The target is YigI, a medium/long-chain acyl-CoA thioesterase from Desulfovibrionaceae. The site is a stretch of beta sheet, where hydrophobic and polar side chains lie side by side, together with a neighboring loop that carries positive charge.

Target sequence: MPHEYLELVRQPHQTVNPLLAFLGIEVTEITTERAVLHLPIKPEFLQGADVVAGGILATLLDETMAHAVLGGTPTGTRTATIDMNISYLRPVGAEAIVICEARVIQRGKRIIFVEGTARVNEREVARSTASFLPV

The starting design is a 90-residue helical minibinder: SRVERHVEELRRQYLKFRARFRVARAAGDHEGQVDAGTLMLRVVLATLRSAIAAPAGSPDRRAYLALYDEIDADPSHDAMFDVLVERFIN

In silico complex, binder last:
């Protein structure tokens, strides 16, 4: 069977990933080694200095990297994040659209290593690496 | 070279912890398998992080990824995850 989740998660008003729906994260692309998601910033994501909370960016990076993993993963296999490391490079303000790209660096049998980059207007605002375990 | 020495050090550490893992596994010592397996995993993660610190496509990155490929092919690495997987699901 095709990877039904990946087909459904790309659709408007999808119900297969409630976190993406809640935050307004949209899928642009998922391939076997790459994913691109984007997030228009909502006012609710801002902290006291009108800057997007780092946890919102962390969630976007984690989800984008996980979808890069799932693109090359058999139907019915889930993934668990083993670790994630994030460098926050620039603040993100109101009304921004964050574009997040992830690429699989190495797909091992048990560990899949991925990097992610979040950008606003083509400038990096955060970078990440993470390791995933197919389960 | 500095990278070659570092790769050899990582390999040595992995093999050391693998030996402990194998002893614990043969003895049916679950806690010993978890302890040694966790140390094996930390070496694997250190190897992957060292690879990303090197420029993409560089000989340095390839050297670290070659070690990772050796480890990935190791049946003990697979057994390690069978023991550790409960910690990531639960």
């Amino acid at each position: 069977m095709p990877h039904e989740y990946l087909e459904l998660v790309r659709q408007p008003h999808q119900t297969v990933n409630p976190l993406l729906a809640f935050l307004g994260i949209e899928v642009t692309e998922i391939t076997t080694e790459r994913a691109v998601l984007h997030l228009p910033i909502k006012p609710e994501f801002l902290q006291g200095a009108d800057v997007v909370a780092g946890g919102i960016l962390a969630t976007l990076l984690d989800e984008t990297m996980a979808h890069a993993v799932l693109g090359g993963t058999p139907t019915g296999t889930r993934t668990a994040t083993i670790d994630m490391n994030i460098s926050y490079l620039r603040p993100v303000g109101a009304e921004a659209i964050v574009i997040c790209e992830a690429r699989v660096i190495q797909r091992g049998k048990r560990i899949i290593f991925v990097e992610g980059t979040a950008r606003v207007n083509e400038r990096e605002v955060a970078r990440s690496t993470a390791s995933f375990l197919p389960v | 070279s500095r990278v070659e020495r570092h790769v050899e050090e990582l390999r040595r550490q992995y093999l050391k912890f693998r030996a402990r893992f194998r002893v614990a596994r043969a003895a049916g010592d679950h806690e010993g398998q978890v302890d040694a397996g966790t140390l094996m995993l930390r070496v694997v993660l250190a190897t992957l992080r060292s690879a990303i610190a090197a420029p993409a496509g560089s000989p340095d990155r390839r050297a670290y990824l070659a070690l990772y490929d050796e480890i990935d092919a190791d049946p003990s690495h697979d057994a390690m995850f069978d023991v550790l997987v409960e910690r990531f699901i639960n």

The binder's helix 2 lies on the sheet around target F113. Helix 3 meets target Q106 and the loop from G108 to I111, while helix 4 reaches that loop and a hydrophobic patch at target I82 and L133. Each trial makes one or more replacements in the baseline, the best design so far, and is compared with it. All structures and outcomes here come from a prediction model rather than measurement, so real binding may differ.

Trial 1 is F81H in helix 4, where the phenylalanine rests against target I82, R110, I111 and L133. Predicted binding is about the same, and the starting design remains the baseline. Histidine lets go of I82 but keeps the other neighbors, suggesting that a smaller, more polar ring serves about as well here.

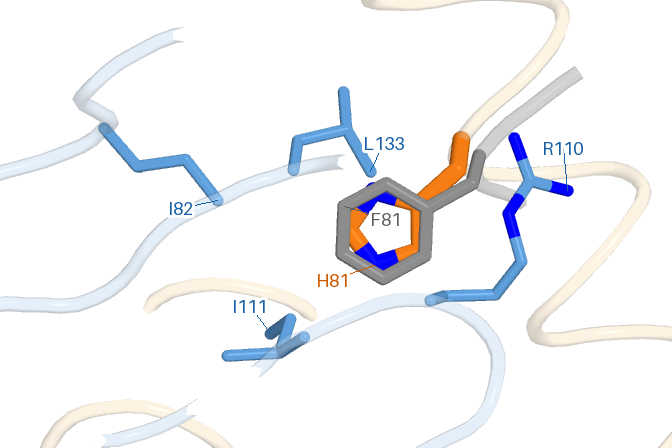
F81H beside target I82, R110, I111 and L133, with the old side chain gray, the new one orange and target residues blue. Throughout, dashed lines are the polar contacts of just the one model drawn; the text counts only contacts that most of the models share.

Trial 2, F81M, puts methionine in place of the same ring between the target's loop and hydrophobic patch. Predicted binding is much stronger, and M81 enters the baseline. Methionine touches target R110, I111 and L133. Elsewhere, the backbone of binder D72 gains a hydrogen bond to target K109, while binder D78 loses its salt bridge to target R110. Since histidine has the same neighbors, the advantage may lie in a flexible, nonpolar chain fitting more comfortably than a rigid ring.

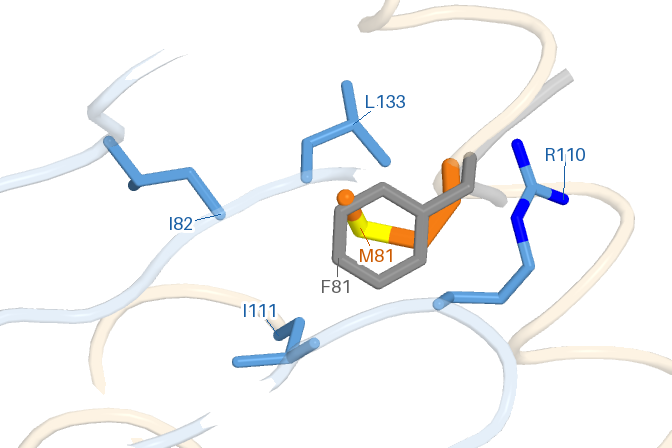
F81M with target I82, R110, I111 and L133.

In trial 3, M81Q exchanges that methionine, nestled against target R110, I111 and L133, for a polar side chain of similar length. This weakens predicted binding, so methionine stays. Glutamine hydrogen bonds to the backbone of target R110 and I111 but leaves L133. The binder shifts, and its R49 loses a salt bridge to target D83. The new hydrogen bonds apparently cannot repay those losses.

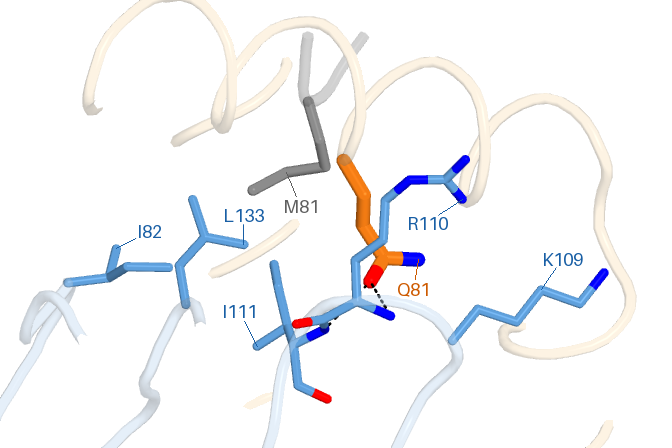
M81Q among target I82, K109, R110, I111 and L133.

Trial 4 makes L45Y in helix 2, at a leucine that leans on target D83. The variant is predicted to bind more weakly and is set aside. Tyrosine keeps D83 and reaches target S131, but binder M81 parts from target L133, and the backbone of binder D72 loses its bond to target K109. Making room for the ring may disturb the fit elsewhere.

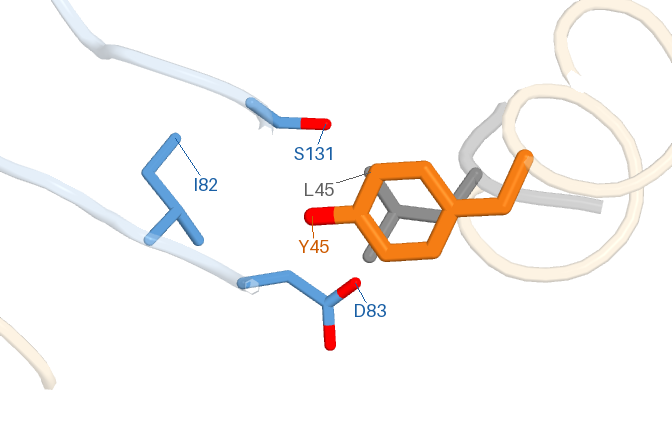
L45Y near target I82, D83 and S131.

Trial 5, L65T, shortens a helix 3 side chain that contacts target Q106. Predicted binding weakens, and the baseline keeps leucine. Threonine only grazes Q106, and although binder L48 now reaches that residue, helix 3 loses some of its hold on the target loop. Leucine's nonpolar reach probably helps seat this helix.

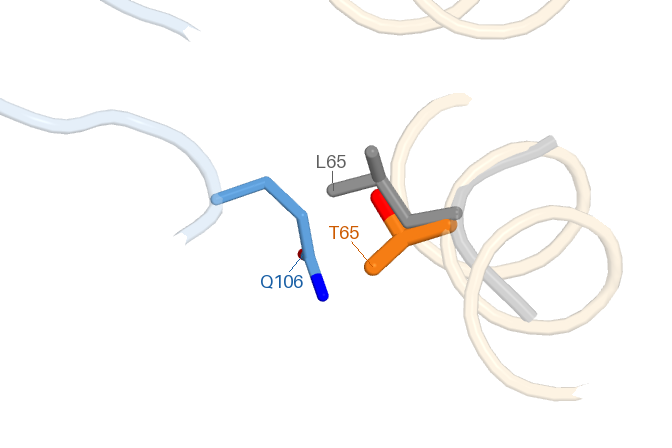
L65T next to target Q106.

Trial 6 is L48F, at a helix 2 leucine lying against target F113. There is little change in predicted binding, so leucine remains. Phenylalanine meets the same target ring and finds no new partner, so its extra bulk seems tolerated without being useful.

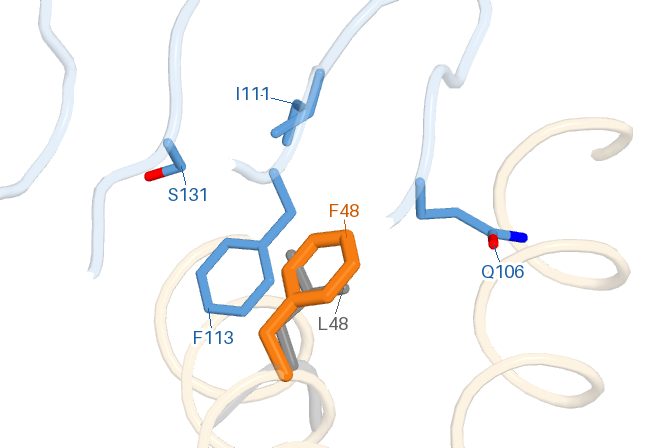
L48F with target Q106, I111, F113 and S131.

Trial 7 combines R49M+Y68W+D72I+D82N. In the baseline, binder R49 and D82 form salt bridges with target D83 and R110, respectively, while binder Y68 and D72 lie along the target loop and hydrogen bond to its backbone. Predicted binding is much weaker, and none of the replacements is kept. The model cannot place this binder reliably, so its contacts are unknown. Removing charged partners while adding bulk beside the loop is a plausible cause, but no single replacement can be blamed.

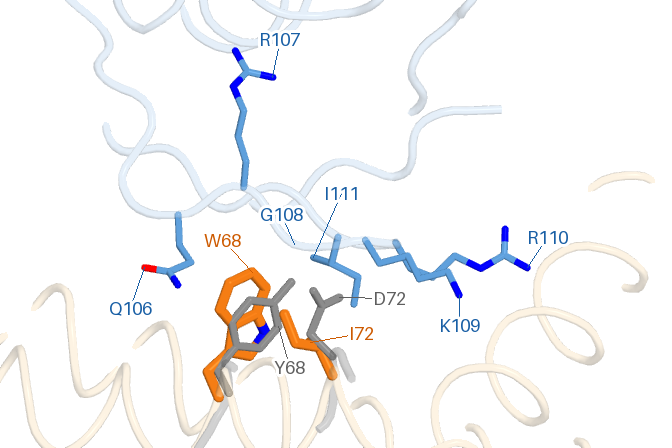
Y68W and D72I with target Q106, R107, G108, K109, R110 and I111.

Trial 8, D72E, adds a carbon to the helix 3 aspartate that touches target G108 and K109 and hydrogen bonds with the latter. The result is much weaker predicted binding, and aspartate stays. Glutamate still touches both residues and bonds to the K109 backbone, but the bond from its own backbone disappears. Binder Y68 also stops packing against target I111, and binder D69 loses its hydrogen bond to target Q106. With the charge unchanged, the extra length likely nudges helix 3 out of place.

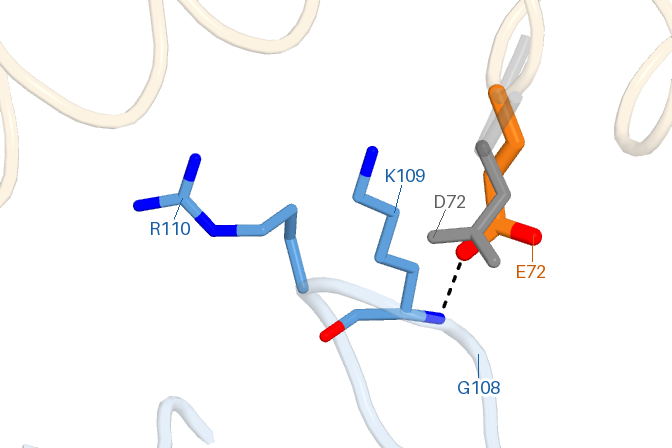
D72E at target G108, K109 and R110.

In trial 9, D72Q turns the same aspartate, beside target G108 and K109, into a longer, neutral amide. Predicted binding again falls far below that of the baseline, which stands. Glutamine bonds to the K109 backbone but packs only against G108, and binder Y68 and D69 suffer the same losses as with glutamate. Together, these trials suggest that the position needs aspartate's short reach.

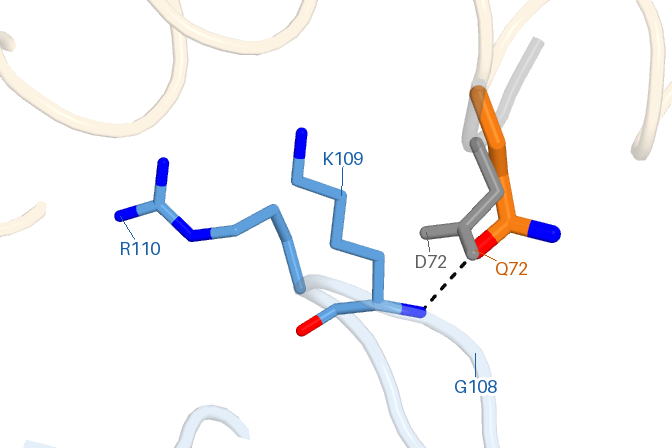
D72Q at target G108, K109 and R110.

Trial 10, M81E, brings a negative charge to where methionine contacts target R110, I111 and L133. Binding is predicted to be weaker, so M81 is retained. Glutamate bonds to the I111 backbone but gives up L133 and forms no salt bridge with R110. Binder Y68 and D69 also lose their links to target I111 and Q106. Like glutamine, it seems too polar to do methionine's job.

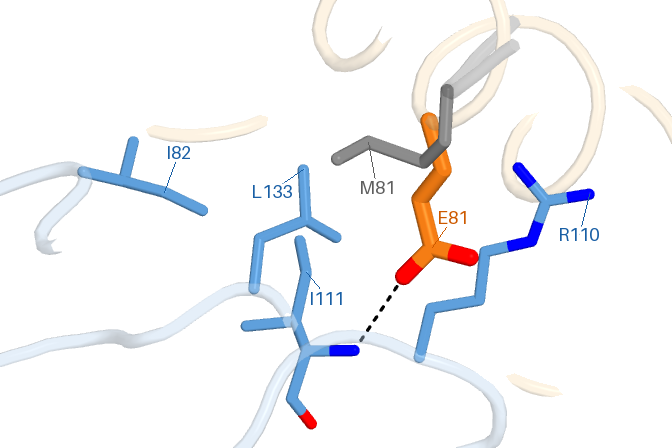
M81E among target I82, R110, I111 and L133.

Trial 11 is Y68F in helix 3. The tyrosine sits against target Q106, G108 and I111 and hydrogen bonds to the I111 backbone. Predicted binding is stronger, and F68 joins the baseline. Phenylalanine preserves the packing without the hydrogen bond, so the contacts alone do not explain the gain. Perhaps removing water from the hydroxyl costs more than its bond returns.

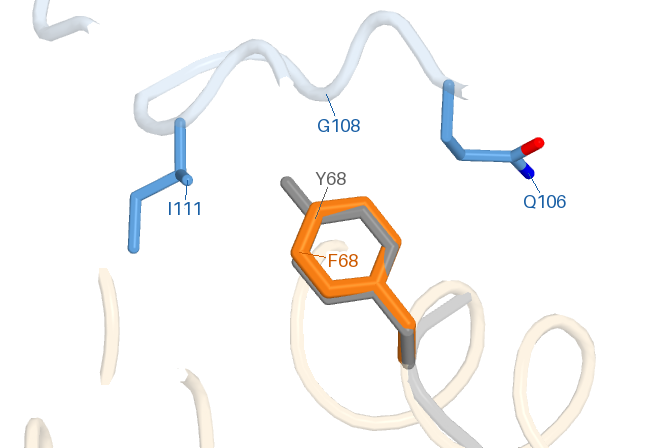
Y68F against target Q106, G108 and I111.

Trial 12, I52G, removes a helix 2 side chain that covers target I105, F113 and T129. This strengthens predicted binding, and G52 is carried forward. The glycine backbone hydrogen bonds to target R127, and binder R61 gains a salt bridge with target E115, although binder V44, L65 and H77 lose packing contacts. Glycine usually destabilizes a helix, but here the space it leaves may let polar partners approach each other.

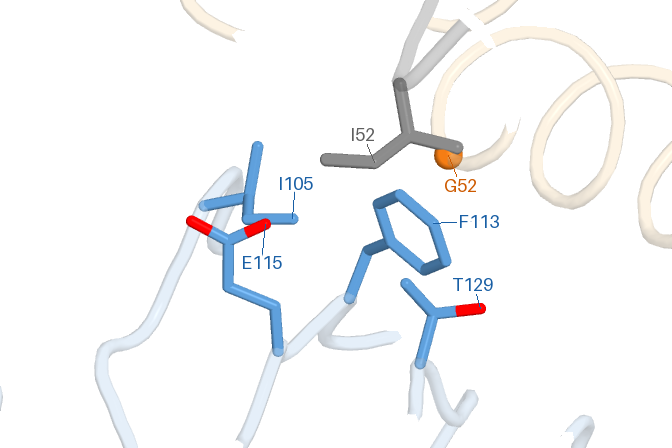
I52G with target I105, F113, E115 and T129.

Trial 13, G52A, adds a methyl group at the position whose backbone bonds to target R127. Predicted binding comes out weaker, leaving glycine in place. Alanine touches target F113 and some packing is gained elsewhere, but the R127 bond is gone. Isoleucine lacks that bond too, which suggests that even a small side chain obstructs the approach.

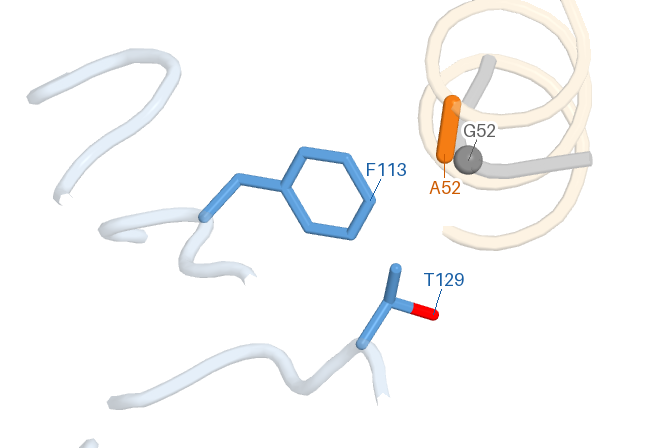
G52A near target F113 and T129.

Trial 14 makes L41I in helix 2, where leucine only brushes target I82 and I111. Predicted binding holds roughly steady, and the baseline is unchanged. Isoleucine makes fuller contact with I111, but this position is probably too peripheral for a change in branching to matter much.

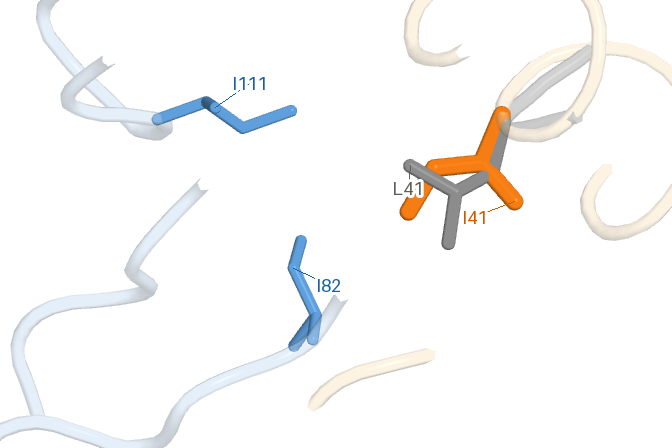
L41I beside target I82 and I111.

Trial 15 combines L45Y+L48E+V85F+I89W. On the binder's helix 2, L45 touches target I82 and D83, and L48 touches target F113. On its helix 4, V85 and I89 scarcely reach target L133 and A80, respectively. Predicted binding grows stronger, and the whole set enters the baseline.

Binder Y45 hydrogen bonds to the backbone of target I82 and reaches target S131. Binder E48 stays against F113 while bonding to target N85, T129 and S131 and to the backbone of A130 and S131. Binder F85 covers target L133 and V135, and binder W89 covers target I82 and L133. These gains seem to outweigh the costs at target D83, which now has the like charge of E48 nearby and loses its salt bridge to binder R49. No replacement can take sole credit, and L45Y alone weakens predicted binding on an earlier baseline, so context may matter.

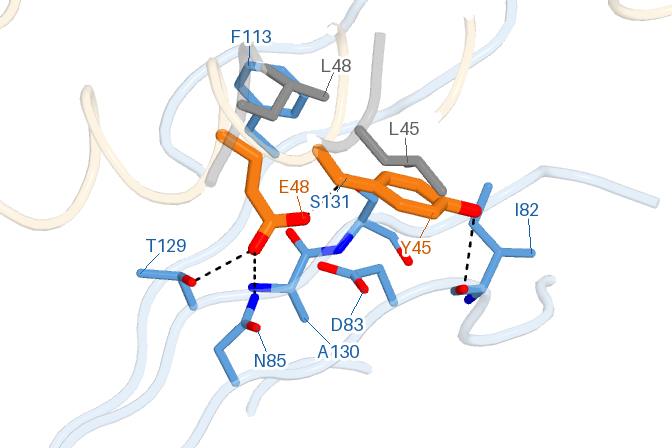
L48E and L45Y with target I82, D83, N85, F113, T129, A130 and S131.

Trial 16, V44Y, enlarges a helix 2 valine that now rests on target F113. Much weaker predicted binding follows, and valine stays. Tyrosine contacts target I111 instead. Binder A51 picks up F113, but binder Y45, T47 and E48 lose packing against target S131, F113 and T129, respectively. The large ring likely unsettles helix 2 on the sheet.

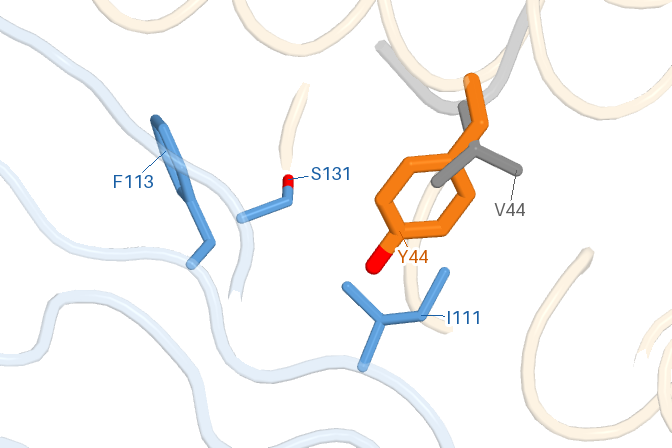
V44Y near target I111, F113 and S131.

The best design overall is the one from trial 15. It carries L45Y+L48E+I52G+Y68F+F81M+V85F+I89W, has a confidently modelled interface, and is predicted to bind much more strongly than the start.

Final sequence: SRVERHVEELRRQYLKFRARFRVARAAGDHEGQVDAGTLMLRVVYATERSAGAAPAGSPDRRAYLALFDEIDADPSHDAMMDVLFERFWN

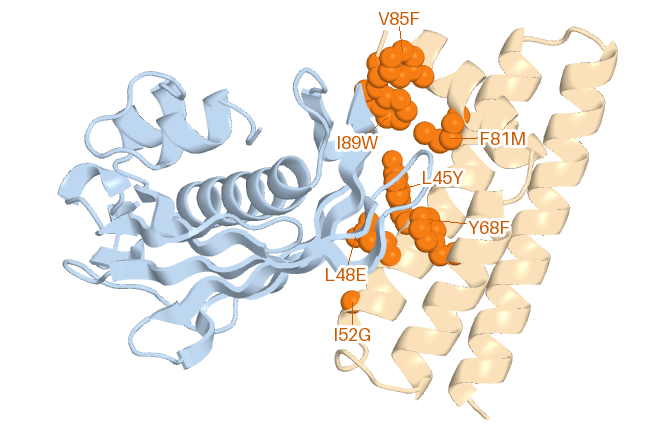
The whole final complex, with the target pale blue, the binder pale orange and side chains that differ from the start as orange spheres.

Over the target's sheet, the predictions favor a close-fitting helix 2, with compact valine at binder position 44 against target F113 and glycine at position 52 near target R127. They also favor, as a group, the hydrogen bonding of binder Y45 and E48 on the sheet's polar surface and the aromatic rings of binder F85 and W89 over target I82, L133 and V135.

Around the loop, they favor nonpolar leucine at binder position 65, phenylalanine at 68, short aspartate at 72 and flexible methionine at 81, the clearest gain from a single replacement. Acidic binder D78 and D82 complement the loop's positive charge, though neither is tested alone. The choices to avoid, by these predictions, are tyrosine at binder position 44, a side chain at 52, threonine at 65, a longer side chain at 72, and rings or polar groups at 81.